Scientist: How does the starting design, a 94-residue minibinder, sit on its target, an antitoxin SocA-like Panacea domain-containing protein from Bacteroidales?

Target: MIDVRTAAKYLLQRYEQESGSTMDEMKLHKLLYFTQRESFVLLGKPMFLDKFEAWKYGPVMRCLRKTHWDRQVQSLSADSEYIPVLEDTLRRYAGMGSWTLSNISHGETCWQKAKDKEVGSYPVEIETSDIEYDARVIKYRRFMCPQ

Starting design: HREEDEIDELLRRFVENLDGSILDRILQILMEREAARGGGETAASLRQARAHAPDFEEIPDPDEREFFKDQIVFQVRQLLRRLARRRRRRRRRR

The predicted pose of the binder on its target:
């Protein structure tokens, strides 16, 4: 497992290299969610231990809302097993608009269950085991329809 | 420059009160400029933001409101930078 900020730094850098544009923050948070789910699909384990919160417009990693969250963040090792996961996430989702990604995330059972637990409009943490369940559904679906 | 100042002022007012009518005004200005320049993906993304988040004015959590404000400001600023690049290219033509 790695620091979530290391994963985020990778996504930002690779997106800028490929698109020539700076990634908007909505897209960053949604891609981080999808890469955590994809880590379960491809490796059978989470990429990071940090938990998402279920916000109105989809999963959010609150620690990335802090000013200067990227200070002194270690870069991902060039031989990391997580690189194929991050690159697959970018291939599948980075070309979609950030609001489209938000709408897709509303279909995630893990997000819906956390929203259902909400009291007084305060965001609730998404259970990592619910992300793992959503990953198993996706893995089965892709196995049944491989291309 | 005056158009950038108008949008900057509207953004300041939007940030202060999360007023959807101000965002609608920003989108109107940007769409008119994009139409004159052949359209752009960023303005389409802002239209999607307005359409897909009709209740953003009713976001009760202050942290969620701040995120939404930051996102809109970023998208508007990115479109302005793109439009400035197109203006420079047109000035360099014969």
């Amino acid at each position: 497992m790695i620091d979530v900020r290391t994963a985020a730094k990778y996504l930002l850098q690779r997106y800028e290299q490929e698109s020539g544009s700076t990634m908007d923050e909505m897209k960053l948070h949604k891609l981080l969610y999808f890469t955590q789910r994809e880590s379960f699909v491809l490796l059978g384990k989470p990429m990071f231990l940090d938990k998402f919160e279920a916000w109105k417009y989809g999963p959010v990693m609150r620690c990335l809302r802090k000013t200067h969250w990227d200070r002194q963040v270690q870069s991902l090792s060039a031989d990391s097993e997580y690189i194929p996961v991050l690159e697959d996430t970018l291939r599948r989702y980075a070309g979609m608009g950030s609001w489209t990604l938000s709408n897709i995330s509303h279909g995630e059972t893990c997000w819906q269950k956390a929203k259902d637990k909400e009291v007084g409009s305060y965001p609730v943490e998404i259970e990592t085991s619910d992300i793992e369940y959503d990953a198993r559904v996706i893995k089965y679906r892709r196995f049944m329809c491989p291309q | 420059h005056r158009e950038e100042d108008e949008i900057d002022e509207l953004l300041r007012r939007f940030v202060e009160n999360l007023d959807g009518s101000i965002l609608d005004r920003i989108l109107q200005i940007l769409m008119e400029r994009e139409a004159a320049r052949g359209g752009g993906e960023t303005a389409a993304s802002l239209r999607q933001a307005r359409a897909h988040a009709p209740d953003f004015e009713e976001i009760p959590d202050p942290d969620e409101r701040e995120f939404f404000k930051d996102q809109i400001v970023f998208q508007v600023r990115q479109l302005l930078r793109r439009l400035a690049r197109r203006r420079r290219r047109r000035r360099r033509r014969r």

Colleague: Mainly through helix 4, where binder F67 nestles among several target side chains and F74 lies against a loop. Helix 3 and the loop after it add contacts around target W99, Y57 and P123. All structures and binding effects here are computed predictions, not experimental measurements.

Scientist: Binder Q75, in helix 4, hydrogen-bonds to target W99. What does Q75N do?

Colleague: The modelled interaction gets weaker. Asparagine only grazes W99, and binder Q78 loses its bond to the backbone of target T22. The shorter amide probably lacks the reach.

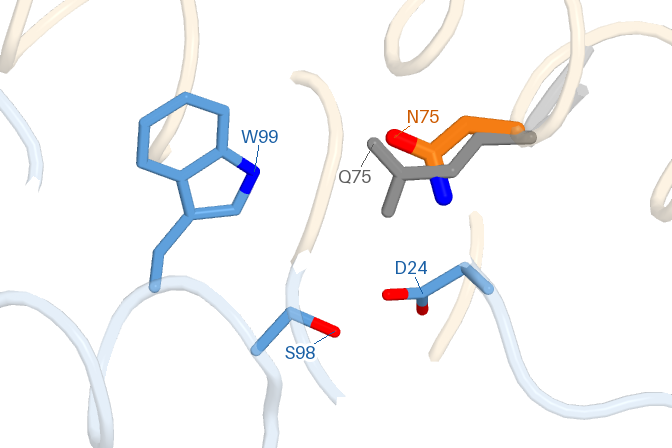
Q75N beside target D24, S98 and W99, with the old side chain gray, the new one orange and target residues blue. Only one of the repeated predictions is pictured each time, with dashes for its possible hydrogen bonds; the discussion ignores those that don't recur across predictions.

Scientist: Binder F74 rests on target T22, M23 and D24. What about F74I?

Colleague: That variant is far inferior by the score. Isoleucine keeps only D24, and binder F67 loses contact with target V60. A compact, branched side chain seems unable to cover the loop as the ring does.

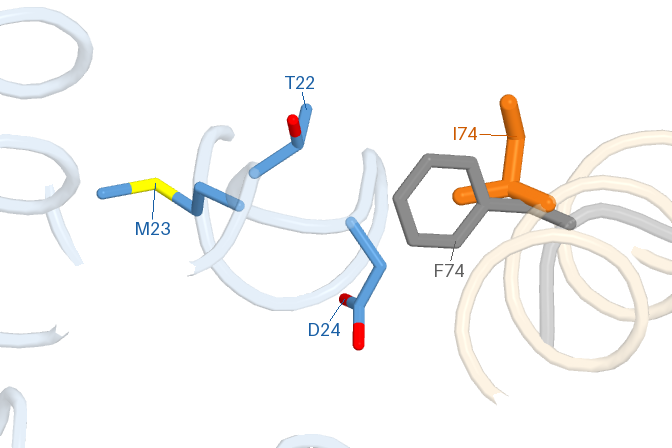
F74I against target T22, M23 and D24.

Scientist: In the binder's loop, D61 touches target P123. And D61M?

Colleague: Essentially unchanged by the score. Methionine reaches target W55, S121 and P123, and binder D55 meets target K56, but the added contacts bring no clear benefit. The starting design stays.

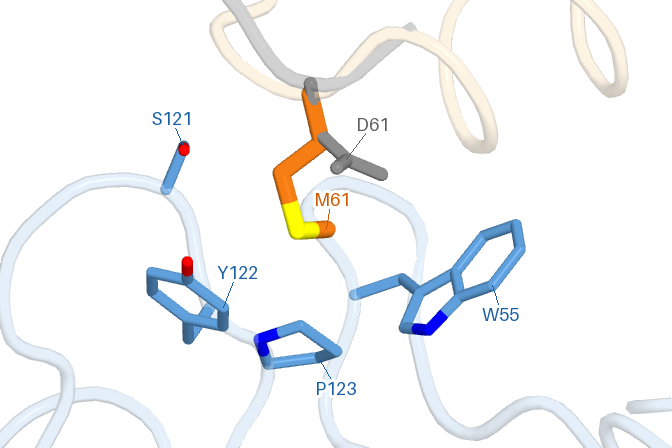
D61M near target W55, S121, Y122 and P123.

Scientist: Binder F67 contacts target E25, M26, H29, W55, V60 and R65. How does F67G fare?

Colleague: The modelled interaction gets much weaker. Glycine retains only a glancing contact with R65, although binder D55 again meets target K56. Removing the ring probably empties a pocket, and glycine may also loosen the helix.

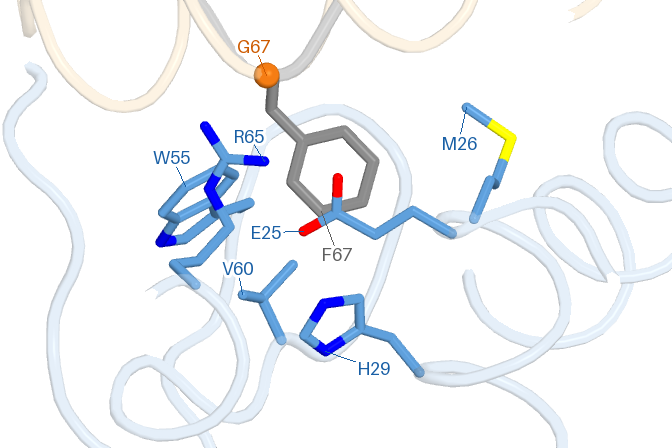
F67G among target E25, M26, H29, W55, V60 and R65.

Scientist: Binder H52, in helix 3, touches target N103, and binder D61 touches target P123. What happens with H52E plus D61W?

Colleague: The pair is about level by the score and is not kept. E52 contacts target W99 and N103, and W61 contacts target Y122 and P123. Binder Q48 also gains a hydrogen bond to target T100. Both mutations could be neutral, or their effects could cancel.

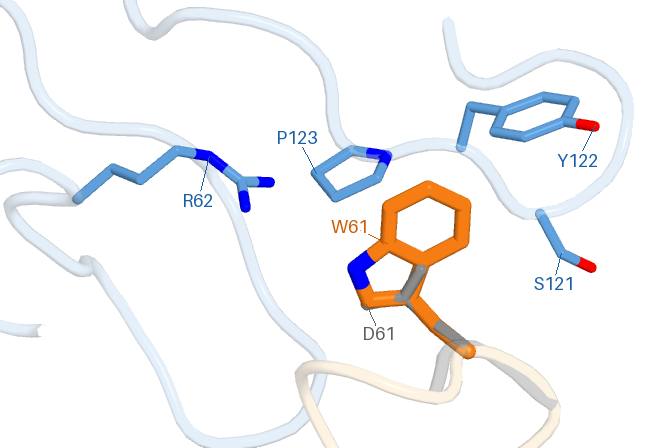
D61W beside target R62, S121, Y122 and P123.

Scientist: Binder Q48, also in helix 3, just brushes target T100. What does Q48I give?

Colleague: A stronger modelled interaction, so this becomes the working design. Isoleucine lies against target W99 and T100. Binder E41 now touches target M96, while binder S45 meets target G97 and bonds to the backbone of S98. A nonpolar side chain likely suits the tryptophan surface and helps seat the helix.

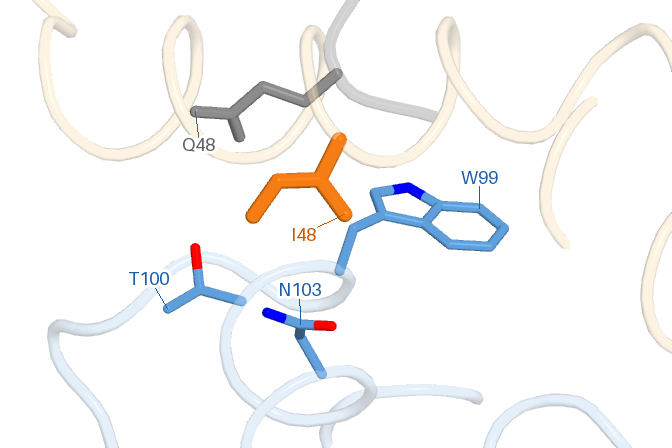
Q48I beside target W99, T100 and N103.

Scientist: With I48 in place, what about F67Y, in the pocket lined by target M26, H29 and W55?

Colleague: There is little difference by the score, so the working design keeps phenylalanine. Tyrosine preserves the ring's contacts and adds a hydrogen bond to target K30. That bond may only repay the cost of taking the hydroxyl out of water.

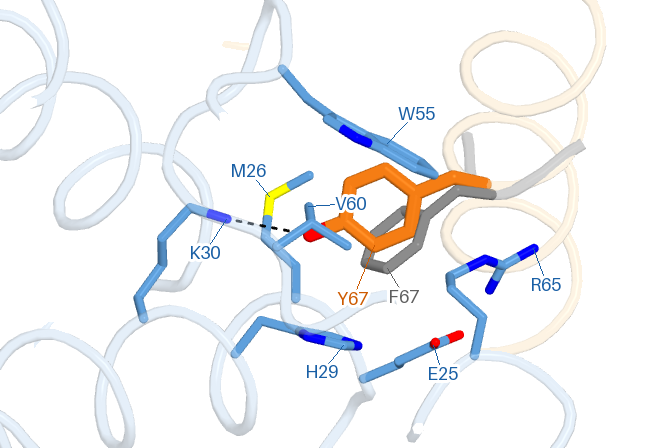
F67Y among target M26, H29, K30, W55 and V60.

Scientist: And F67K, replacing that same ring between target M26 and W55?

Colleague: It is far inferior by the score. The prediction cannot place this variant reliably, so its contacts are unknown. Plausibly, a flexible, positive side chain is a poor match for a partly nonpolar pocket near target K30 and R65.

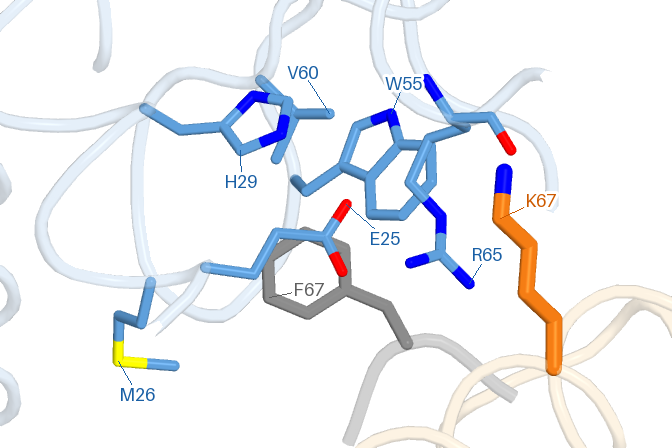
F67K laid onto the earlier design's pose, near target M26, H29, W55 and R65.

Scientist: Binder F67 also touches target H29 and R65. What comes of F67W?

Colleague: The modelled interaction gets weaker. Tryptophan hydrogen-bonds to target E25 and keeps M26, W55 and V60, but gives up H29 and R65. The salt bridge from binder D63 to target R62 goes too. The pocket appears to fit a single ring better.

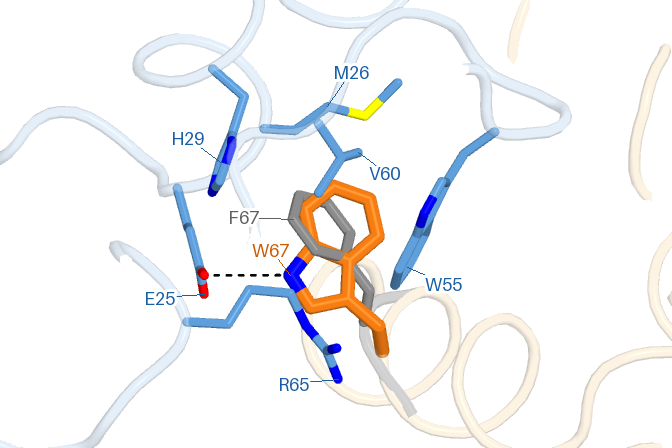
F67W among target E25, M26, H29, W55, V60 and R65.

Scientist: In helix 4, binder Q71 touches target D24, M26 and W99, bonding to D24 and the backbone of E25 and M26. What if Q71N comes together with F67Y in the adjacent pocket?

Colleague: This variant is superior by the score, and both mutations join I48 in the working design. Y67 again bonds to target K30, while N71 leaves the D24 stretch and hydrogen-bonds to target W99. Binder H52 gains contact with W99, binder I48 reaches target N103, and binder E41 bonds to target T100.

Since F67Y alone is neutral, Q71N seems to make the difference, perhaps by letting the binder settle around W99. Whether it needs the tyrosine is untested.

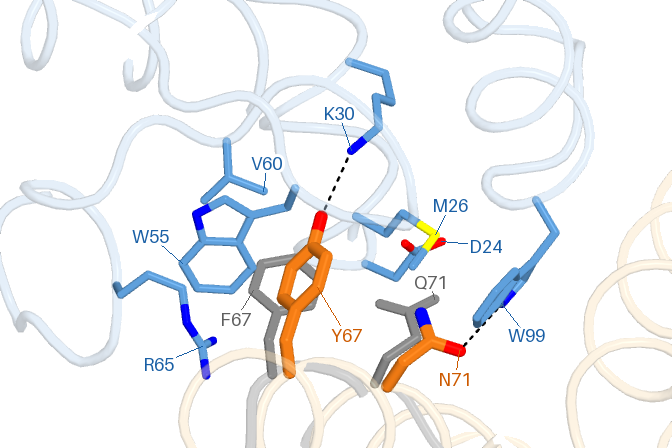
F67Y and Q71N with target D24, M26, K30, W55 and W99.

Scientist: Binder H52 now rests on target Y57 and W99. How about H52F?

Colleague: It is inferior by the score. Phenylalanine keeps both and adds target H106, but binder S45 loses its bonds to the backbone of target S98 and T100, and binder Y67 loses target H29. The larger ring may nudge the binder out of position.

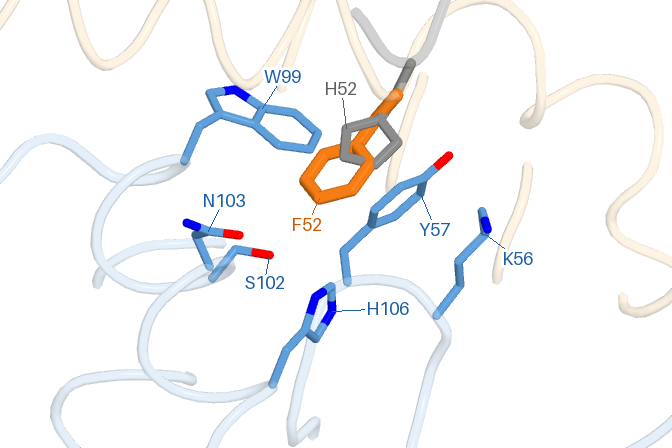
H52F near target Y57, W99, N103 and H106.

Scientist: Binder D70, in helix 4, forms salt bridges with target R65 and K66, close to the like-charged E25. Binder F74 still covers target T22 to D24. What do D70E and F74M do together?

Colleague: They make the modelled interaction much weaker. E70 keeps R65, loses K66 and remains near E25, while M74 loses M23. Binder N71 also trades its bond to target W99 for the backbone of E25 and M26. Loss of the ring is a reasonable suspect, given F74I, but the two mutations are not separated here.

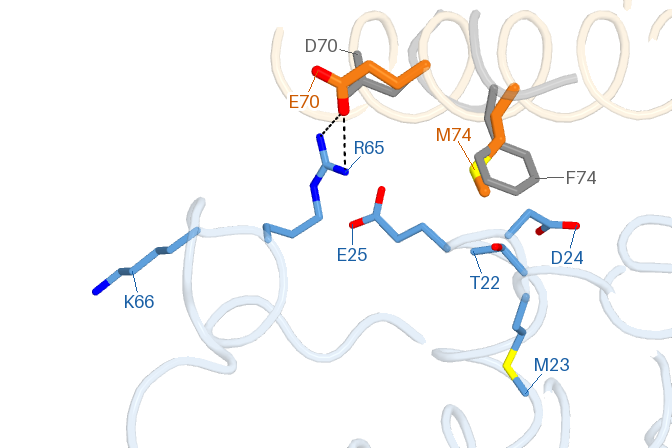
D70E and F74M with target T22, M23, D24, E25, R65 and K66.

Scientist: Binder Q78, in helix 4, hardly reaches target T22. What about Q78I with H52F, at the position against target Y57 and W99?

Colleague: The combination is inferior to the working design by the score. I78 still only skims T22. F52 again adds target H106, while binder Y67 loses target H29 and binder N71 loses its bond to target W99. This resembles H52F alone, with no evident rescue from isoleucine.

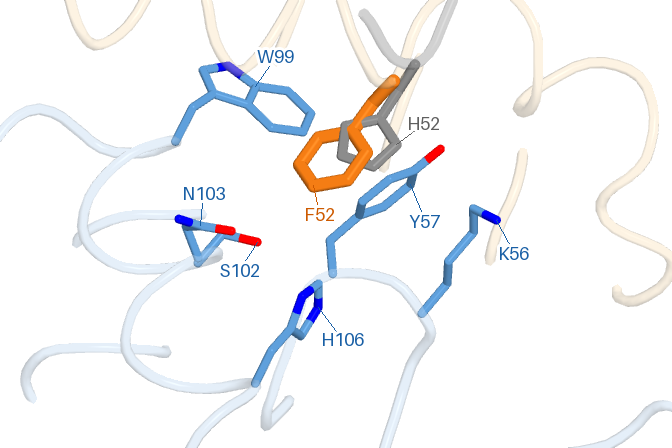
H52F beside target K56, Y57, W99 and H106.

Scientist: In helix 4, binder D63 pairs with target R62, and binder E66 with target K66. What follows from D63E plus E66D?

Colleague: The modelled interaction holds about steady, and neither mutation is kept. E63 still pairs with R62, and D66 bridges to target R65 and K66, though binder K69 now sits near that positive K66. Keeping the negative charges may matter more than their exact reach.

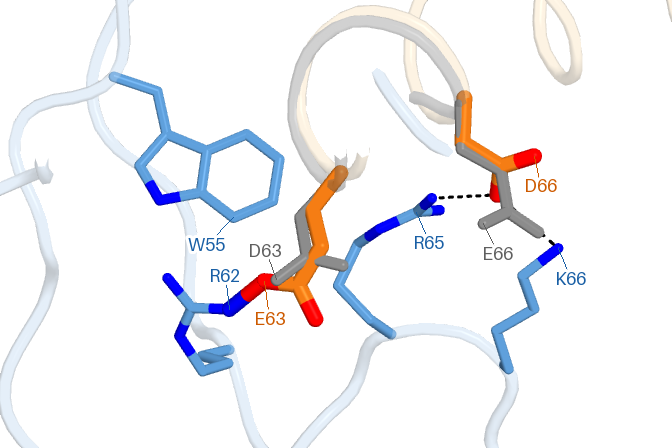
D63E and E66D near target W55, R62, R65 and K66.

Scientist: Binder G20, in helix 2, has no lasting target contact, while H52 lies on target Y57 and W99. How does G20E with H52F do?

Colleague: The modelled interaction gets weaker. E20 finds no consistent partner either, F52 adds target H106, and binder Y67 once more loses target H29. That shared pattern points to H52F as the likely cause.

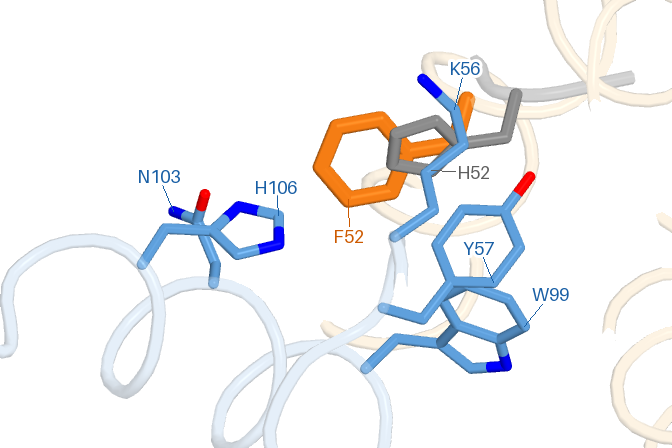
H52F with target K56, Y57, W99, N103 and H106.

Scientist: Which design comes out best overall?

Colleague: The one carrying Q48I, F67Y and Q71N. It is far superior to the start by the score, and its interface is predicted with confidence.

Final design: HREEDEIDELLRRFVENLDGSILDRILQILMEREAARGGGETAASLRIARAHAPDFEEIPDPDEREYFKDNIVFQVRQLLRRLARRRRRRRRRR

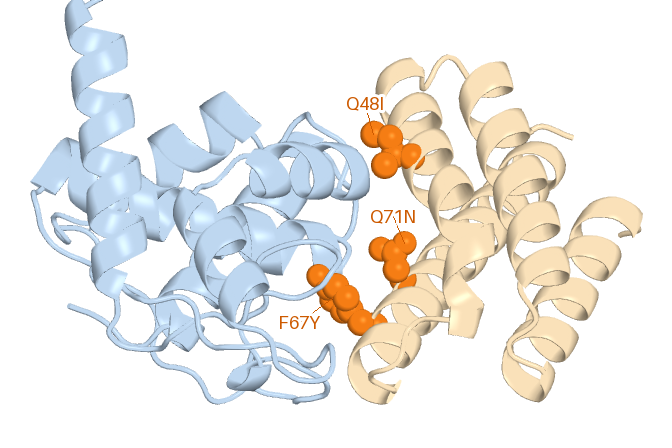
The whole final complex, with the target pale blue, the binder pale orange and side chains that differ from the start as orange spheres.

Scientist: So what does this target want from a binder?

Colleague: The predictions favor a single aromatic ring, phenylalanine or tyrosine, at binder position 67, in the pocket around target M26, H29 and W55. They favor phenylalanine at 74, across target T22 to D24. Around target W99, they prefer nonpolar isoleucine at binder 48 and, alongside Y67, the short amide of asparagine at 71. Glutamine does better than asparagine at 75.

Acidic residues at binder 63, 66 and 70 complement target R62, R65 and K66, with some freedom of length at 63 and 66. Binder 61 tolerates larger side chains without clear gain. The predictions argue against glycine, lysine or tryptophan at 67, isoleucine at 74, the D70E and F74M pair, and phenylalanine at 52, where an added contact comes with losses elsewhere.